# Designing a minibinder against a Mut7-C RNase domain-containing protein

The target was a Mut7-C RNase domain-containing protein from Uliginosibacterium sp.

Target sequence: MTLLAKLLSTDLARISSACHGVRGLHDMRQLRTLAEHLDEIRQHAHAVAALTAEHERLPALDFVLHKLEHVRKSSQCLCALYLVDDLFSPVDEARQGNIRILDTVRTGEVLDHYACQCTHCGARYEVEENEYYRTWWAWRVAPTRPLARPAPRQAIAVHA

Starting binder sequence: MTERQQELLALIHQIQDEHGGRISNTDLAKKLRANGFTYEDAASLAEEVPTKMVKSVAVKFEKL

All structures here were modeled, and every effect on binding is a prediction drawn from them, not a measurement.

## The binder's outer helices

The starting binder served as the reference. Q6K replaced its Gln6, a helix 1 residue that made no steady contact with the target. Predicted binding was essentially unchanged, and the reference stood. Lys6 made no steady contact either, so the added charge probably lay too far away to matter.

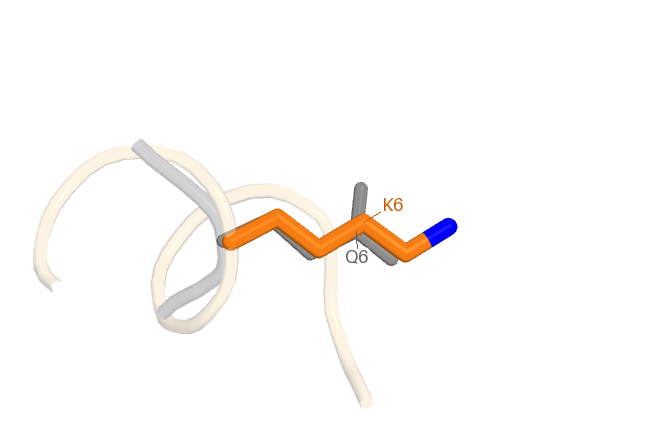
Q6K, with no target residue near enough to draw; close-ups show the old side chain in gray, the new one in orange and target residues in blue. These views use one predicted model apiece and draw its polar contacts as dashes; the text follows the consensus of the predictions, so the two can differ.

V59G removed the side chain of Val59 in helix 4, which rested against the target's Thr107 and Val110. The calculation had no clear preference, so valine stayed. Gly59 only grazed those residues, suggesting that this small nonpolar contact contributed little.

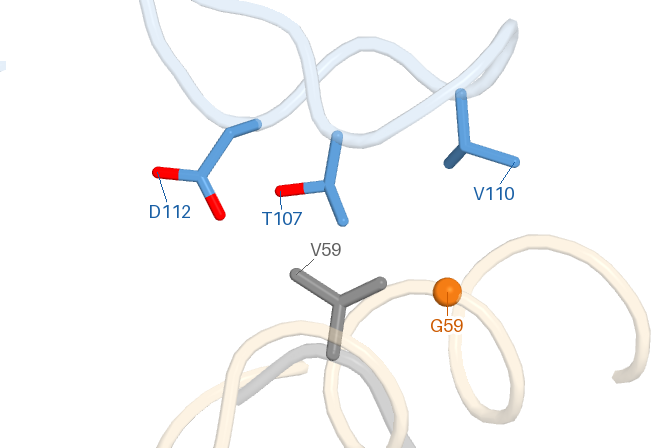
V59G beside the target's Thr107, Val110 and Asp112.

## The central loop and its surroundings

N25Q lengthened Asn25, at the start of helix 2. This residue hydrogen-bonded to the target's Glu128 and Asn130 through its backbone, and to Asn130 through its side chain. The design was predicted to bind worse. It had no reliable pose, but an extra methylene could plausibly have pushed the amide past its partner.

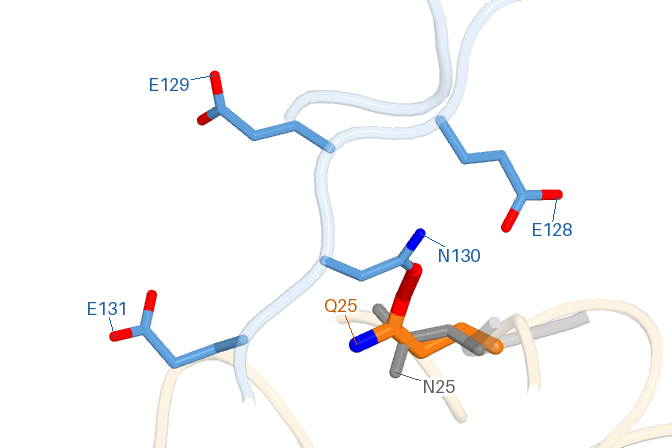
N25Q with target residues Glu128, Glu129, Asn130 and Glu131.

R22Q neutralized Arg22 in the binder's loop. The arginine lay against the target's Asp86 and Trp136 and formed a salt bridge with Asp86, although the target's positive Arg134 was close by. The calculation disfavored the change and could not place the binder with confidence. Losing the salt bridge and the long side chain probably cost more than any relief from repulsion.

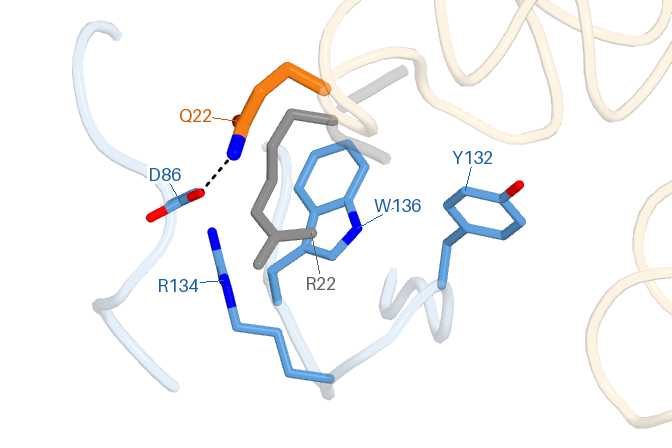
R22Q among the target's Asp86, Tyr132, Arg134 and Trp136.

V59E put an acid in place of the valine that touched the target's Thr107 and Val110. This design was a poorer predicted binder, with an uncertain pose. Since glycine had been tolerated, lost packing was an unlikely explanation. More likely, a carboxylate was unwelcome beside nonpolar Val110 and the target's negative Asp112.

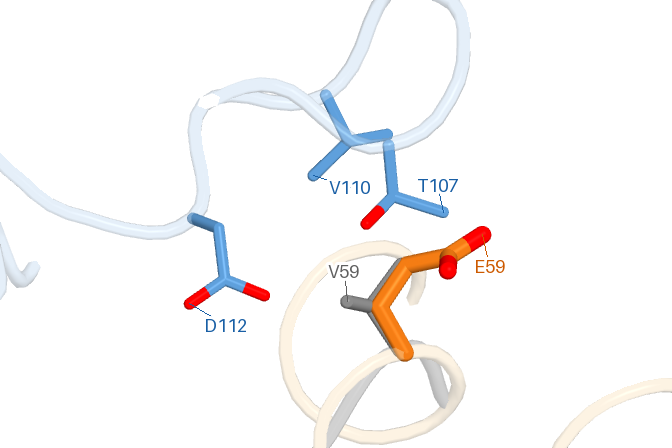
V59E laid onto the earlier design's pose, near the target's Thr107, Val110 and Asp112.

I23L moved the branch point of loop residue Ile23, which only brushed the target's Trp136. The variant was predicted to bind worse and gave no dependable pose. So faint a contact did not explain the result, though isoleucine may have helped to shape the loop.

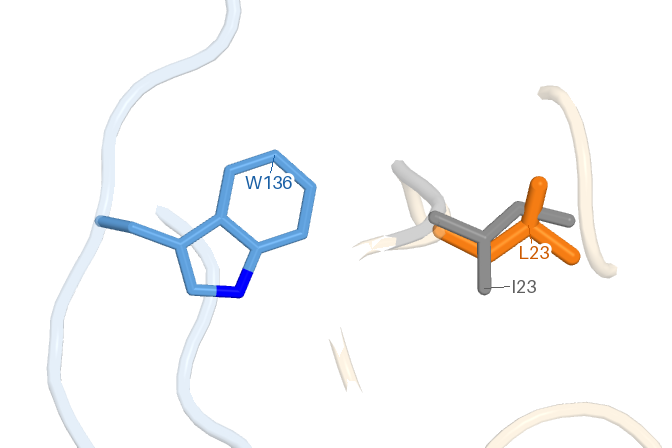
I23L next to the target's Trp136.

G21V added a side chain to loop residue Gly21, whose backbone hydrogen-bonded to the target's Trp136. The change was disfavored by the calculation, and the binder's placement became uncertain. Valine branches right beside the backbone and may have restricted the conformation this loop needed.

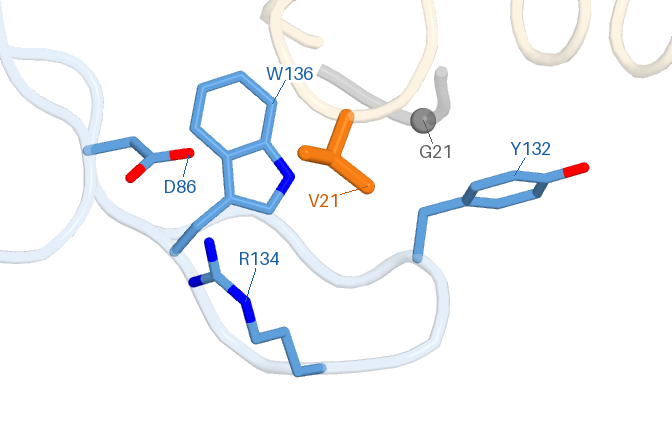
G21V laid onto the earlier design's pose, with the target's Asp86, Tyr132, Arg134 and Trp136.

S24T added a methyl group to loop residue Ser24, which lightly touched the target's Glu128, Asn130, Trp136, Ala138 and Arg140. The design was predicted to bind better and became the reference. Thr24 sat against Trp136, so the methyl group probably improved the fit while the hydroxyl remained available for hydrogen bonding.

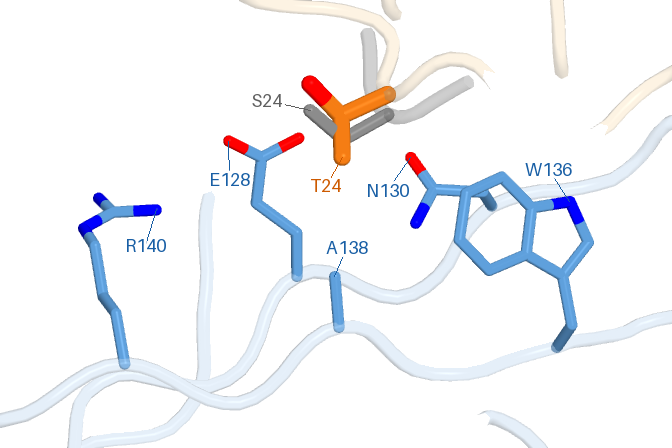
S24T with the target's Glu128, Asn130, Trp136, Ala138 and Arg140.

G21L altered Gly21, which in this reference only skimmed the target's Tyr132 and Trp136. Predicted binding stayed about level, and glycine was retained. Leu21 packed against both rings, and the binder's Lys52 gained contact with the target's Glu131. However, the binder's His13 lost a hydrogen bond to Tyr132, and Arg22 left Trp136 while also moving away from Arg134. Gains and losses may have canceled. Leucine branches farther from the backbone than valine, which could explain its being tolerated, although the two were tested on different references.

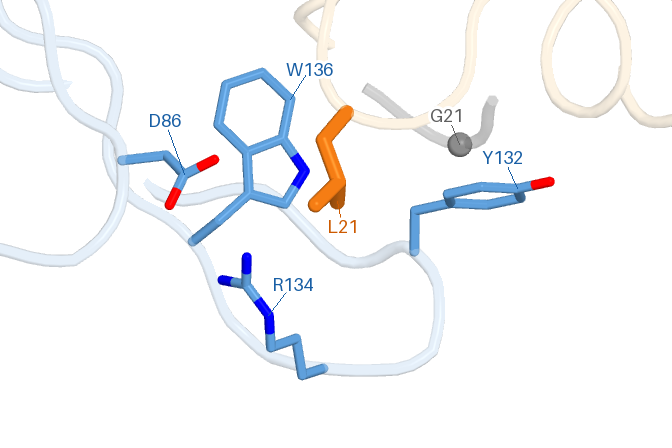
G21L with the old binder laid onto the new pose, near the target's Asp86, Tyr132, Arg134 and Trp136.

## Helix 4 and the loop along the target's strands

K55Y placed an aromatic ring at Lys55 of helix 4, which leaned on the target's Val110. The result was a poorer predicted binder. Tyr55 kept that contact, reached the target's Val158 and His159, and hydrogen-bonded to the Val158 backbone, while the binder's His13 lost its bond to Tyr132. That loss, or the removal of a positive charge facing an acidic surface, may have outweighed the additional contacts.

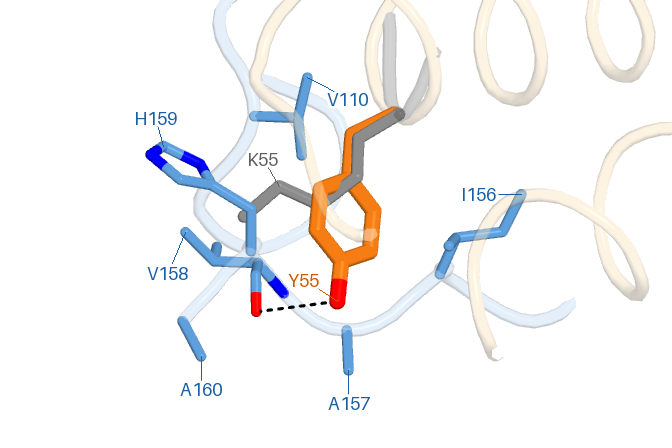
K55Y with the old binder laid onto the new pose, beside the target's Val110 and Ile156 through Ala160.

T24W greatly enlarged Thr24, the loop residue resting on the target's Trp136. The design was predicted to bind far worse, and no trustworthy pose emerged. A site that accepted serine and threonine probably had no room for an indole ring.

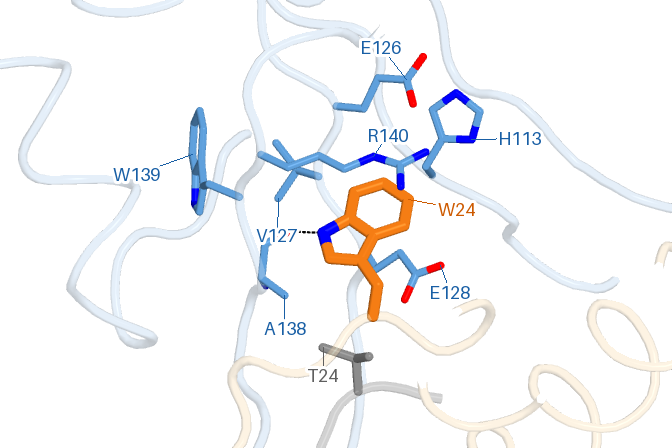
T24W with the target's His113, Glu126, Val127, Glu128, Ala138, Trp139 and Arg140.

M53T shortened Met53 in helix 4, which made only glancing contact with the target's Glu131. The calculation favored this design, making it the new reference. Thr53 hydrogen-bonded to the Glu131 backbone, a likely benefit of placing a short polar side chain against a strand. The improvement came even though the binder's His13 lost its bond to Tyr132, Thr24 its packing on Trp136, and Lys60 its packing on Glu128.

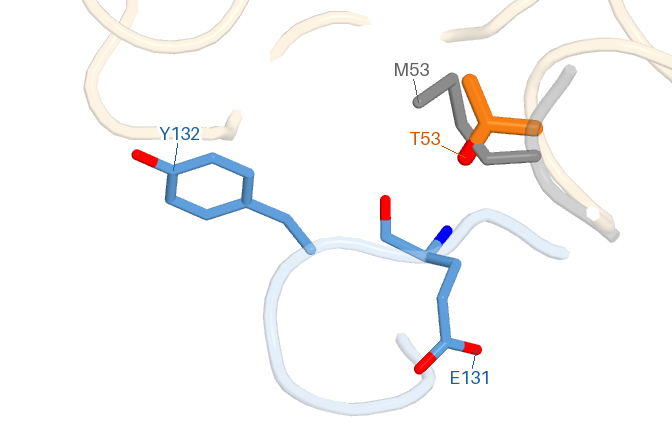
M53T beside the target's Glu131 and Tyr132.

## Helix 2 and the surrounding scaffold

Q14K introduced a positive charge at Gln14 in helix 1, which had no persistent contact with the target. The design was predicted to bind worse and was set aside. Lys14 had no persistent contact either, so the contacts left this outcome unexplained.

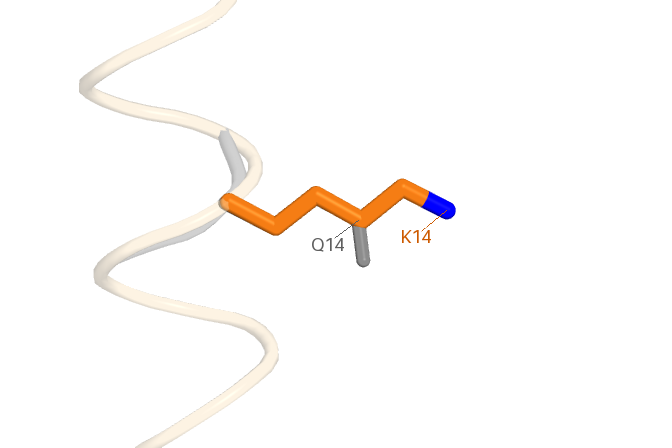
Q14K, with no target residue close enough to draw.

T26Y replaced Thr26 in helix 2, which hydrogen-bonded to the target's Glu128 through both backbone and side chain. The calculation strongly disfavored it and gave no convincing pose. Tyrosine also carries a hydroxyl, but at the far end of a bulky ring, where it probably could not reproduce threonine's close grip on the carboxylate.

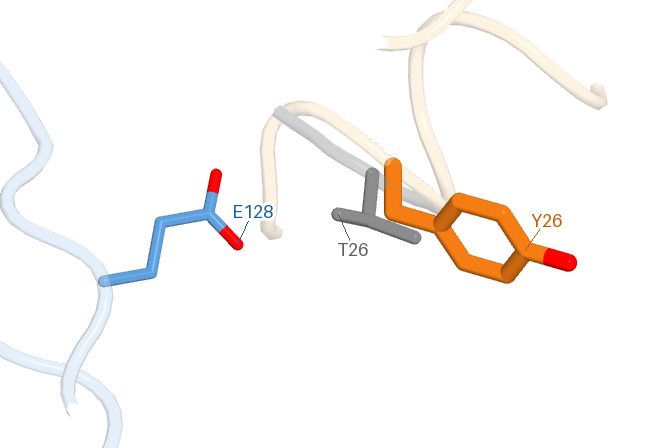
T26Y next to the target's Glu128.

N25I made Asn25 nonpolar. In this reference, its backbone and side chain both hydrogen-bonded to the target's Asn130. The design was a far poorer predicted binder and could not be placed reliably. Together with the glutamine result, this suggested that the site needed both the polarity and the short reach of asparagine.

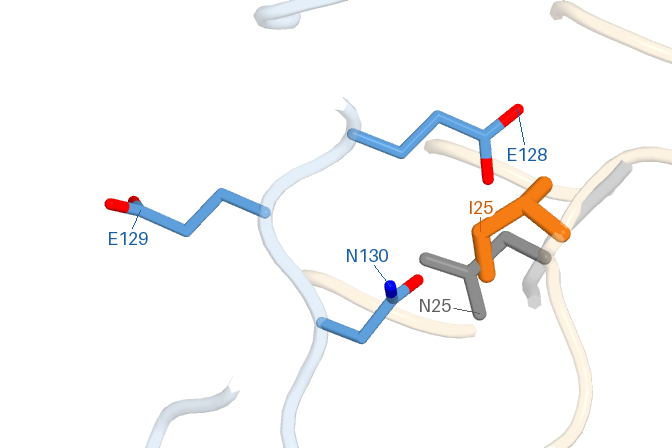
N25I with the target's Glu128, Glu129 and Asn130.

K31E reversed the charge of Lys31, a helix 2 residue without steady target contact. Predicted binding hardly moved, and lysine was kept. Glu31 also stayed clear of the target, which probably explained the tolerance. The binder's Asn25 regained a backbone hydrogen bond to Glu128 without evident benefit.

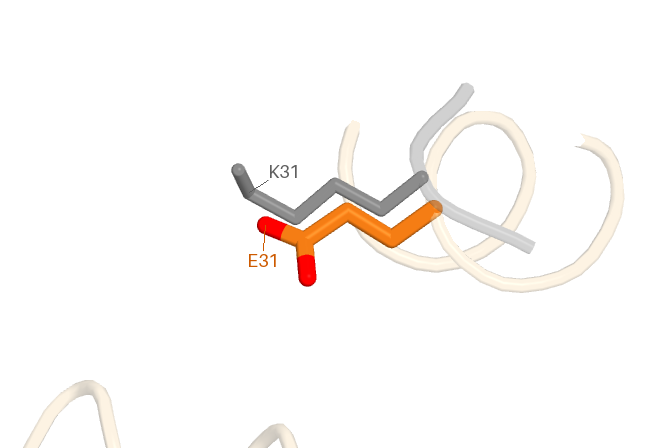
K31E, with no target residue near enough to be shown.

## Helix 4 packing and the loop's charge

F61M exchanged Phe61 in helix 4, which had no lasting contact with the target, for a flexible nonpolar residue. This design was a better predicted binder and became the reference. Met61 likewise stayed off the target, while the binder's Thr26 lost its backbone bond to Glu128 and Lys52 its salt bridge with Glu129. These contacts did not account for the gain; altered packing within the binder was one possibility.

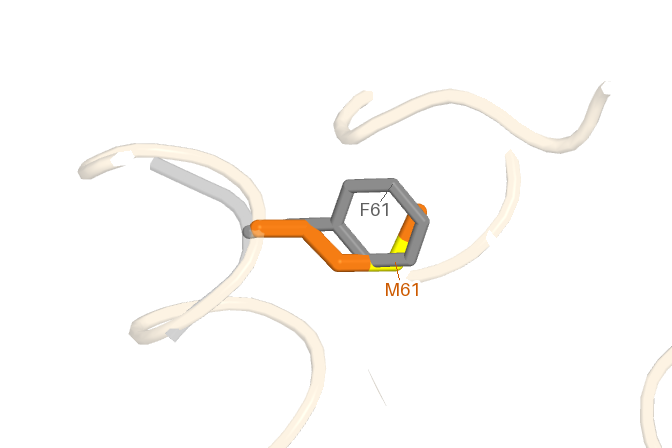
F61M, with no target residue within drawing range.

R22V put a short nonpolar side chain in place of Arg22, which still lay against the target's Trp136 and paired with Asp86, close to Arg134. The variant was predicted to bind far worse. Val22 scarcely reached Trp136, and the salt bridge was gone. The binder also lost the hydrogen bonds from Gly21 to Trp136 and from Gln16 to the Glu131 backbone, along with Lys52's packing on Glu131. As with glutamine, the likely cause was the loss of a long, charged anchor for the loop.

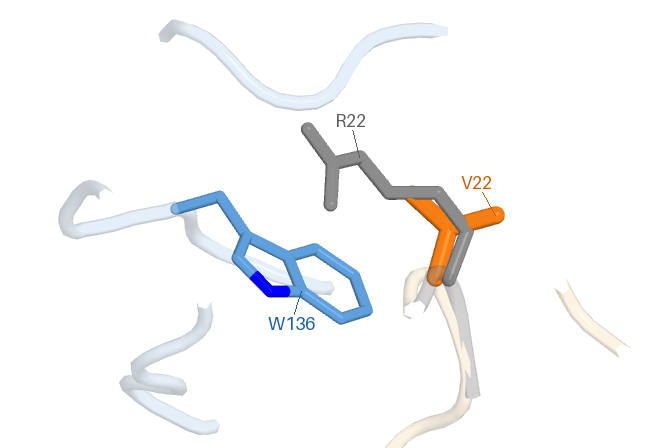
R22V with the old binder laid onto the new pose, beside the target's Trp136.

## The whole interface

The best design carried S24T, M53T and F61M, and was predicted to bind far better than the starting binder.

Final binder sequence: MTERQQELLALIHQIQDEHGGRITNTDLAKKLRANGFTYEDAASLAEEVPTKTVKSVAVKMEKL

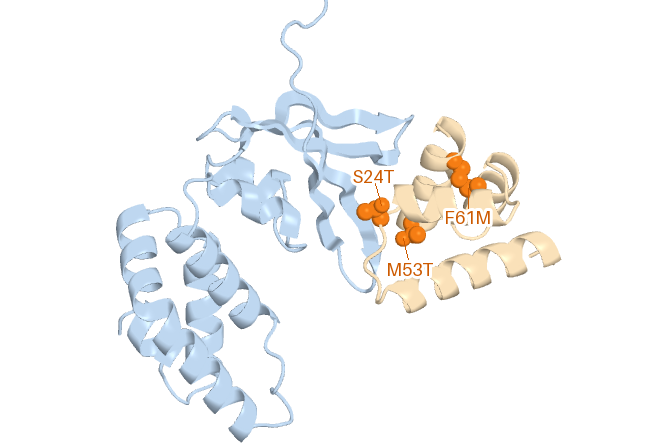
The final complex, with the target in pale blue, the binder in pale orange and side chains that differ from the start as orange spheres.

In the final, confidently modeled complex, the binder's loop and the start of helix 2 were central. The predictions favored arginine at position 22, reaching the target's Asp86 and Trp136, followed by isoleucine at 23. They favored short polar residues next: Thr24 and Thr26 hydrogen-bonded to the target's Glu128, and the Asn25 backbone to Asn130. Gly21 bonded to Trp136 through its backbone, though leucine was also tolerated there.

On either side, the binder's Gln16 and Asp17 engaged the target's Tyr132, while Lys52, Lys60 and Lys63 formed salt bridges with Glu131, Glu128 and Asp112. These binder positions were never varied, so their preferences rested on the modeled contacts alone. Val59 covered the target's Thr107 and Val110 but appeared dispensable. Threonine at 53 and methionine at 61 were favored, although neither was among the final model's main contacts.

The predictions argued against large rings at binder positions 24, 26 and 55, an acid at 59, valine at 21 and lysine at 14, and against the replacements tried for Arg22, Ile23 and Asn25. Overall, they favored compact hydrogen-bonding side chains against the target's strands, with long positive ones reaching its acidic residues.